# Nanobody design against Vibrio cholerae oxaloacetate decarboxylase

Target sequence: MKVDGVVYDVEVGSQGQLTSVVPAGQKAAPKLAVATPTQGAEAVAAPLAGTIFKIQVEQGDEVAEGDVLIVLEAMKMETEIRAARSGVIQELHVKEGDSVRVGASLLSLA

Starting nanobody (both chains are numbered sequentially, without an antibody scheme): QVQLVESGGGLVQAGGSLRLSCTASGRTFSIRQIAWFRQAPGKERDRVSAIDFTLDDPWYHDSVKGRFTISRDNAKNTVYLQMNSLKPEDTAVYYCAAKLPRGSGGHRMRYYWGQGTQVTVSS

This is the structural model for those sequences.
């Protein structure tokens, strides 16, 4: 079953336990157990309402404090949403062109 | 895949200056960002400055703004960190890191690290 043709890189011993591998894909139809597998992930929320202008990261990317994650356009101004700490992008919750409200979850970082 | 060689560390008196160099080789066309991190004994490794090749604006941690300047020389695949007005608190091992995709697929960005160079600032 090779529908995606995804390039699979084995991540060994980079920063954490061998179990810290971030899934490349997202499972559809999660149940109660899904809330458990993402323990330690933090949501990055929109600081103001606006439109997603650019997304600079993808699921599985490593980031460090200060890295730009998303550029939000609001009131004809661009606002860079930066990582508050190091981590790996777990899920993206938005796409370029989406409108978001204050507090909307943009992505999760673990 | 990529190799990073730091140089320029050493001992300097407070108030002095040093310039660190980081020269990249290998998959240099894939590098998205070059950053400097530092780690003092007993502390976590913190990012000090970064230059993202797609955004053009350098980033500085608040603790070094106005004192440190990051720059690059594309012809030499080298990034510099000019460190002025050094303080004893700047004493650390400084690491150059390159952010680029893992593998050939162009995704799964990872940091790749140099071996580090010691900077010691005496009072």

Every structure and binding outcome here is a computed prediction rather than a measurement.

## Trial 1

The binder's CDR3 receives P101L/R108G/M109A. P101 has no steady target contact, and R108 grazes target G60 and D61. M109 lies against target D61, and its backbone hydrogen-bonds to D61 and E62. Could these mutations strengthen binding?

Prediction: No, they likely reduce binding sharply. The variant has no reliable pose, and the starting design remains the current lead. Removing the proline may loosen the loop, but the three effects cannot be separated here.

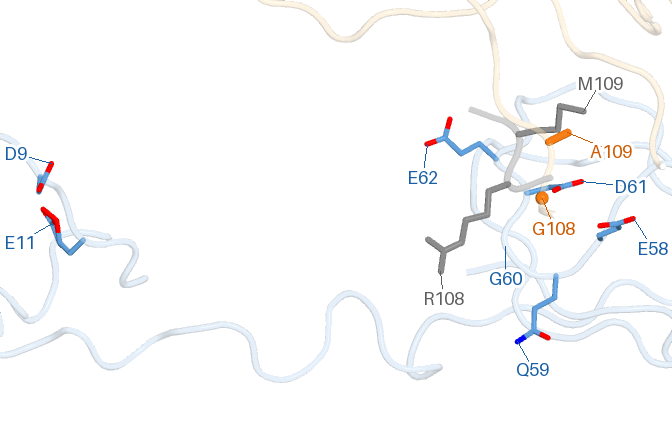
M109A and R108G near target G60, D61 and E62, with old side chains gray, new ones orange and target residues blue. The close-ups each come from a single predicted structure, whose polar contacts are dashed; the text follows the consensus of the predictions, so the two can differ.

## Trial 2

W59Q/R102G/R108N replaces a CDR2 tryptophan resting on target G66 and two CDR3 arginines, of which only R108 brushes the target. Is the effect on affinity positive, negative or null?

Prediction: About null, so the current lead stays. The pose shifts. Binder N108 meets target G60 and hydrogen-bonds to D61 and the Q59 backbone. Binder Q59 only skims target G66 and R82, and G102 makes no steady contact. Binder Q33, R47 and K99 lose hydrogen bonds to target D67, G66 and E62, respectively, so gains and losses may cancel.

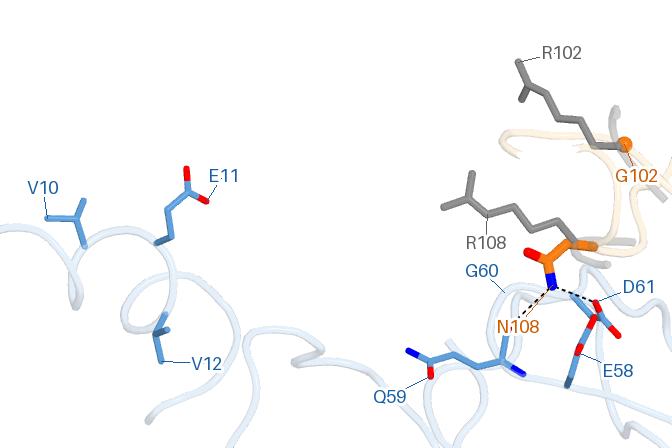
R108N and R102G near target Q59, G60 and D61.

## Trial 3

K99V/R102Y/R108Q changes the same two arginines along with binder K99, which forms a salt bridge with target D67 and a hydrogen bond to the E62 backbone. If these were the only differences from the current lead, would binding stay the same?

Prediction: No, it would fall steeply. No dependable complex emerges, and the variant is dropped. Valine can supply neither of lysine's polar interactions, a plausible cause, though the other mutations may contribute.

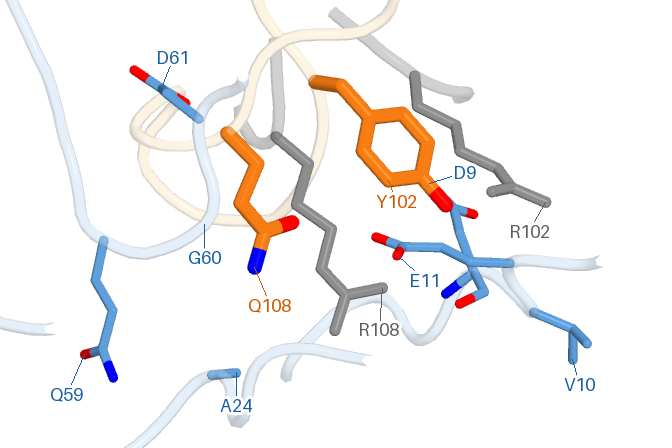
R108Q and R102Y overlaid on the earlier pose, near target Q59, G60 and D61.

## Trial 4

In Q33L/R102Y/Y111F, the binder's CDR1 residue Q33 and CDR3 residue Y111 each start with a hydrogen bond to target D67. Y111 also covers target E62, V63 and A64, while binder R102 has no steady partner. Would you expect this set to help the binder engage?

Prediction: No, it should greatly hinder engagement. The pose is uncertain and the current lead stands. Removing two donors at once may leave the D67 carboxylate poorly satisfied, although R102Y is also a suspect.

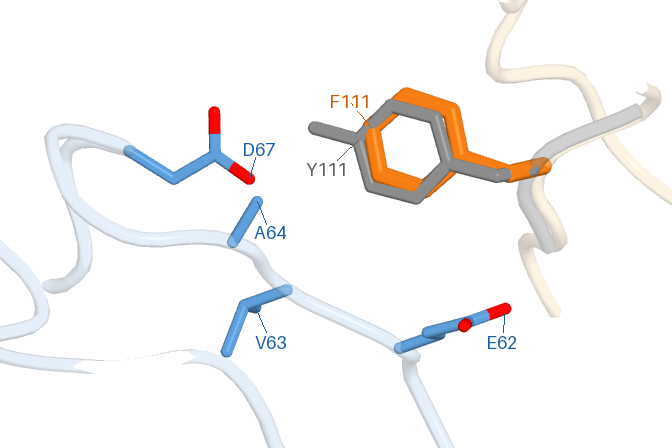
Y111F overlaid on the earlier pose, beside target E62, V63, A64 and D67.

## Trial 5

R108G/M109A/Y111F trims three binder side chains: R108 at the edge of target G60 and D61, M109 against D61, and Y111, which spans E62 to A64 and bonds to D67. Can you tell whether this improves or worsens binding?

Prediction: It improves it, and all three mutations enter the current lead. Binder G108 still grazes the target, and A109 keeps methionine's contacts, including the backbone bonds. F111 loses the bond to target D67 but keeps its packing and its backbone bond to E62. Binder R47, in the framework, trades a hydrogen bond to target G66 for packing against A64.

Shorter side chains may let CDR3 settle more easily along the target strand, but no single mutation can be credited. Their acceptance here casts suspicion on P101L in trial 1 and on Q33L or R102Y in trial 4.

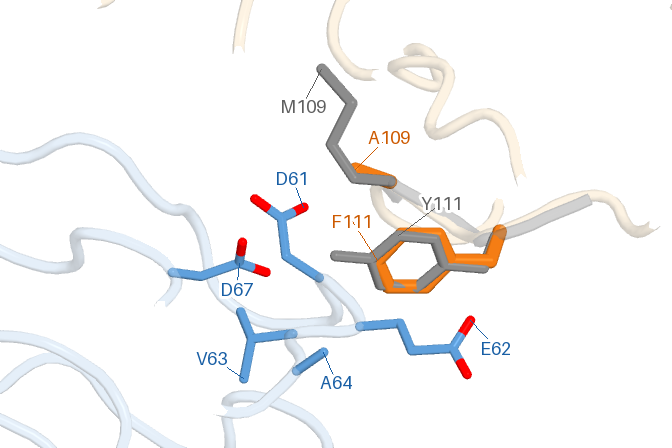
Y111F and M109A along target D61 to A64, with D67 also drawn.

## Trial 6

A109N alters the binder alanine that sits against target D61 and makes backbone hydrogen bonds with D61 and E62. What is your estimate: does it improve, impair or maintain binding?

Prediction: It likely impairs binding severely, leaving no trustworthy pose, so A109 stays. Size alone is a poor explanation, since the longer methionine fits. A polar amide may instead be costly to bury here, or may disturb the backbone pairing.

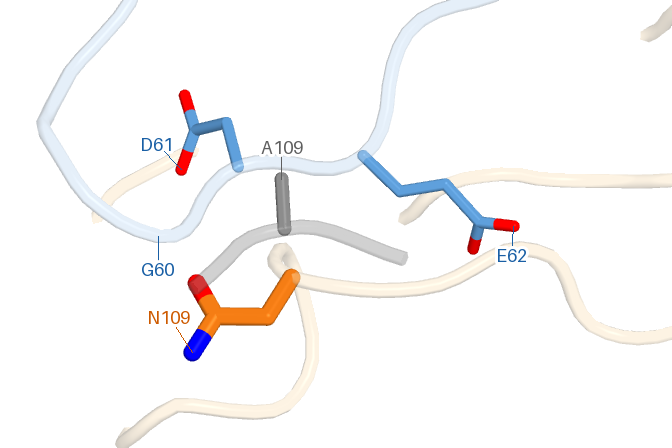
A109N overlaid on the earlier pose, beside target G60, D61 and E62.

## Trial 7

G108L/R110Y/F111I changes binder G108 and R110, in light contact with target G60/D61 and E62 respectively, and F111, whose ring covers E62 to A64. Could this boost affinity?

Prediction: No, it likely lowers affinity greatly. The complex cannot be placed with confidence, and the current lead holds. Branched isoleucine may be a poor substitute for a flat ring, though the other two changes could also disrupt the loop.

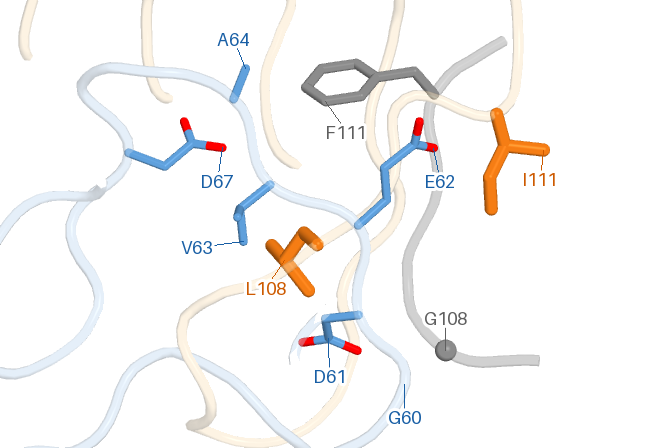
F111I and G108L overlaid on the earlier pose, near target G60 to A64 and D67.

## Trial 8

L55V/G108S/F111Y shortens a CDR2 leucine that leans on target V68. It also alters binder G108, near target G60 and D61, and returns a hydroxyl to the ring over E62 to A64. Is the effect on affinity positive, negative or null?

Prediction: Strongly negative, with no reliable pose, and nothing is kept. Tyrosine is compatible with the starting interface, so L55V or G108S seems the likelier cause. Valine may not reach target V68.

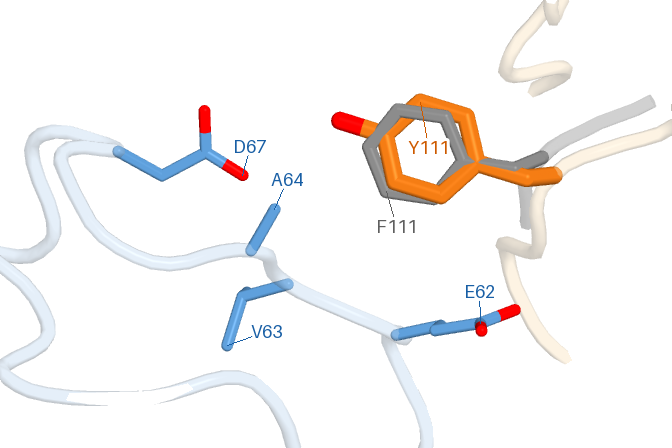
F111Y beside target E62, V63, A64 and D67.

## Trial 9

P58I replaces a proline in the binder's CDR2 that has no steady target contact. With this as the only difference from the current lead, would binding remain the same?

Prediction: No, it would increase, and P58I joins the current lead. I58 makes no steady contact either, but binder R32 gains a hydrogen bond to the target Q56 backbone. Binder D57 gains a salt bridge with target R82, while also approaching the like-charged E80. Releasing proline's backbone constraint probably lets neighboring residues reposition.

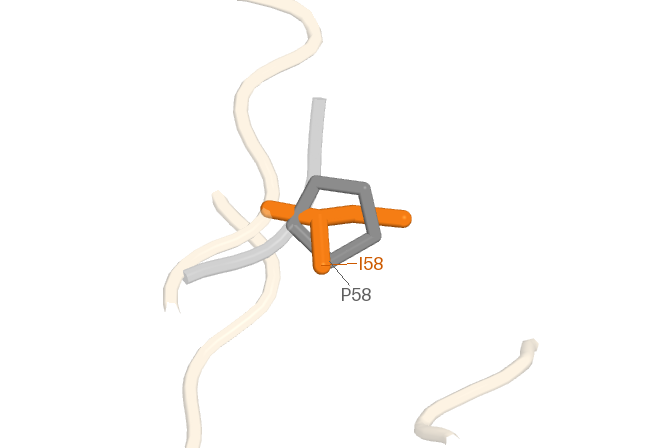
P58I with the old binder overlaid on the new pose, and no target residue close enough to draw.

## Trial 10

L55G removes the binder side chain that rests against target V68. Would you expect it to help engagement?

Prediction: No, it should hinder engagement badly. No credible pose remains, so L55 is retained. Glycine erases a hydrophobic contact and makes the loop more flexible, and either could explain the loss.

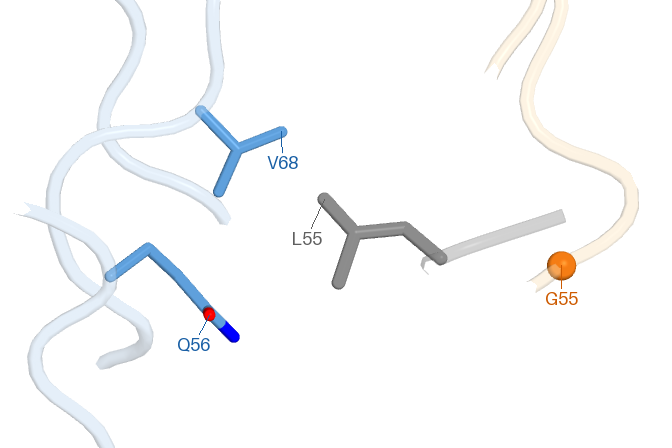
L55G overlaid on the earlier pose, near target Q56 and V68.

## Trial 11

L55A/K99Q/R110W changes binder L55, against target V68, and K99, bonded to target D67 and E62. Binder R110 at this stage lies along target E62 and hydrogen-bonds to the G60 backbone. Can you tell whether binding improves or worsens?

Prediction: It worsens greatly, the pose is unresolved, and the current lead is unchanged. Two positive charges disappear opposite an acidic surface, and alanine offers V68 little to touch. Any of these could matter.

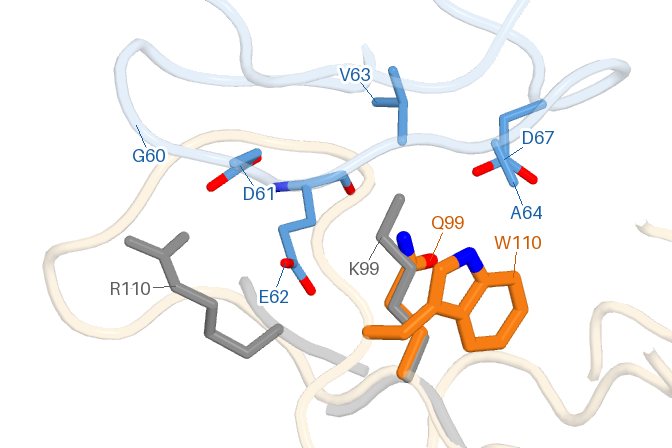
R110W and K99Q overlaid on the earlier pose, near target G60 to A64 and D67.

## Trial 12

L55F/K99V/G108D replaces the binder's partner for target V68, its lysine paired with D67, and its glycine beside G60 and D61. By your estimate, is binding improved, impaired or maintained?

Prediction: Likely much impaired, with no convincing complex, so the set is discarded. The K99 salt bridge is no longer possible, and binder D108 could repel target D61. Phenylalanine's own effect is unclear.

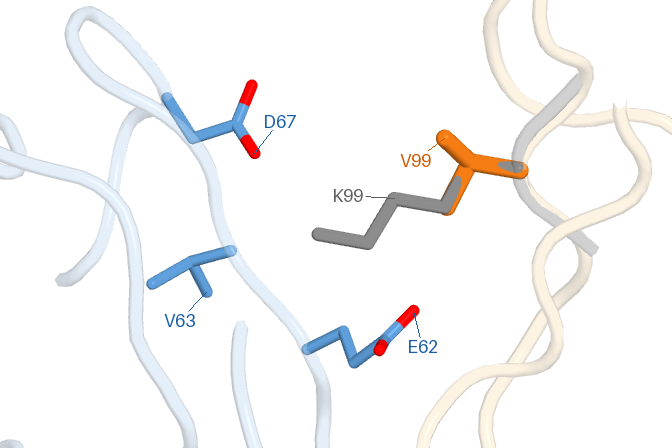
K99V overlaid on the earlier pose, near target E62, V63 and D67.

## Trial 13

L55Y/W59T/K99V alters binder L55, against target V68, W59, now resting on E65 and G66, and K99, paired with D67. Could it strengthen binding?

Prediction: No, it likely weakens binding drastically. The pose is unreliable and the current lead stays. Losing the lysine again is a likely factor, and the two CDR2 changes may also spoil the fit against the target loop.

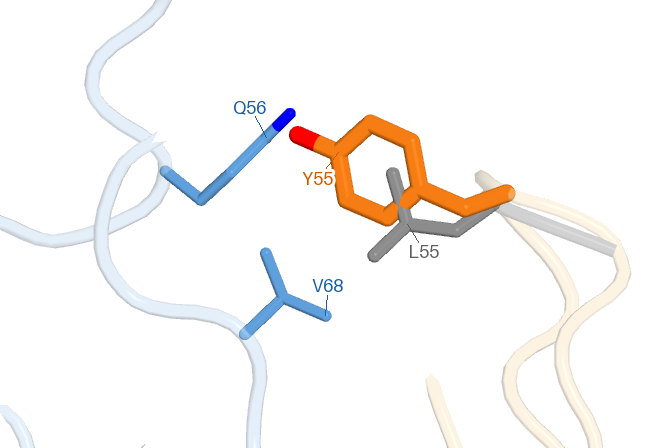
L55Y overlaid on the earlier pose, near target Q56 and V68.

## Trial 14

I34M/G106D/H107S changes one residue in the binder's CDR1 and two in CDR3, none with a steady target contact. Is the effect on affinity positive, negative or null?

Prediction: Positive, and all three are carried into the current lead. Binder S107 just reaches target Q59 and G60, while M34 and D106 have no steady partners. These contacts do not explain the gain, which may come from loop shape or internal packing.

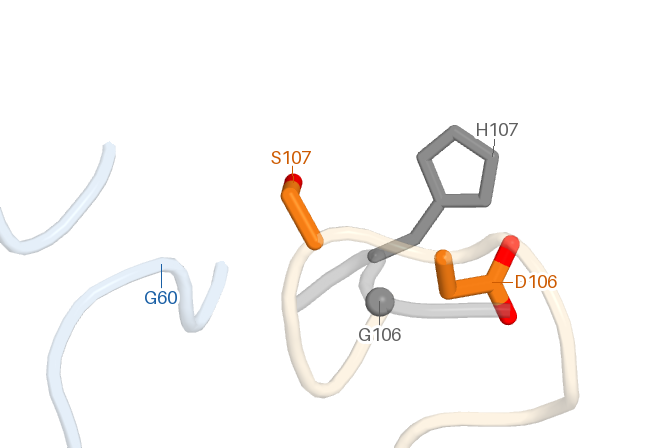
H107S and G106D near target G60, with the old binder overlaid on the new pose.

## Trial 15

R102Y/A109S/F111V changes binder R102, now brushing target E58 and Q59, together with A109 and F111, which line target D61 to A64. If nothing else differed from the current lead, would binding stay the same?

Prediction: No, it would drop sharply. No firm pose is found, and the variant is set aside. Serine adds polarity at 109, as asparagine does, and valine removes the ring at 111. R102Y also appears only in poorly scoring variants, so the cause remains open.

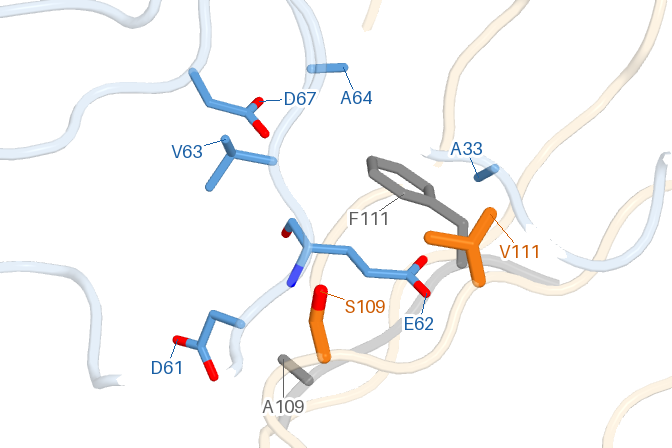
F111V and A109S overlaid on the earlier pose, near target D61 to A64 and D67.

## Trial 16

K99L/S107H/A109K replaces binder K99, paired with target D67, S107, skimming Q59 and G60, and A109, against D61. Would you expect it to help engagement?

Prediction: No, it should strongly hinder engagement. The pose is uncertain and the current lead holds. A lysine near target D61 apparently cannot make up for the one removed from D67, and it may itself suit position 109 poorly.

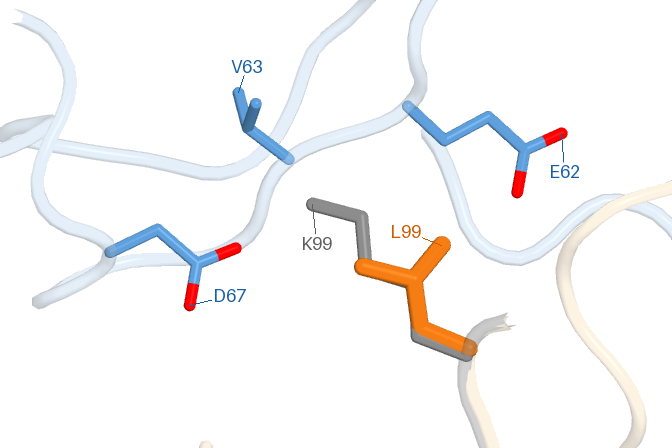
K99L overlaid on the earlier pose, near target E62, V63 and D67.

## What the predictions favor

The best design is the one from trial 14, carrying I34M/P58I/G106D/H107S/R108G/M109A/Y111F. It has a confidently modelled interface and is predicted to bind far better than the start.

Final sequence: QVQLVESGGGLVQAGGSLRLSCTASGRTFSIRQMAWFRQAPGKERDRVSAIDFTLDDIWYHDSVKGRFTISRDNAKNTVYLQMNSLKPEDTAVYYCAAKLPRGSGDSGARFYWGQGTQVTVSS

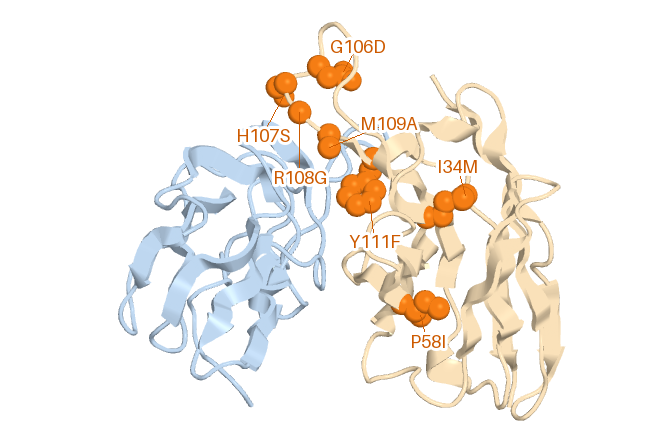
The final complex, with the target pale blue, the binder pale orange and side chains that differ from the start as orange spheres.

The predictions favor a CDR3 that runs along target D61 to A64, held by backbone hydrogen bonds from binder positions 109 and 111. Position 109 suits nonpolar alanine or methionine, and 111 suits an aromatic ring, with no hydroxyl required. Between them, binder R110 lies against target E62.

Target D67 draws positive charges and hydrogen-bond donors, supplied by binder K99, R47 and Q33. The surrounding loop is covered by binder F37 and R47 at target A64, W59 at E65 and G66, and L55 at V68. Replacing the binder's proline 58 with isoleucine appears to let D57 pair with target R82.

The clearest changes to avoid are L55G and A109N, each predicted to be very damaging alone. Every other replacement of L55, every replacement of K99, polar residues at 109 and branched aliphatic residues at 111 also fare badly, though only in combinations. The predictions favor preserving these anchors while adjusting nearby residues that have little direct contact with the target.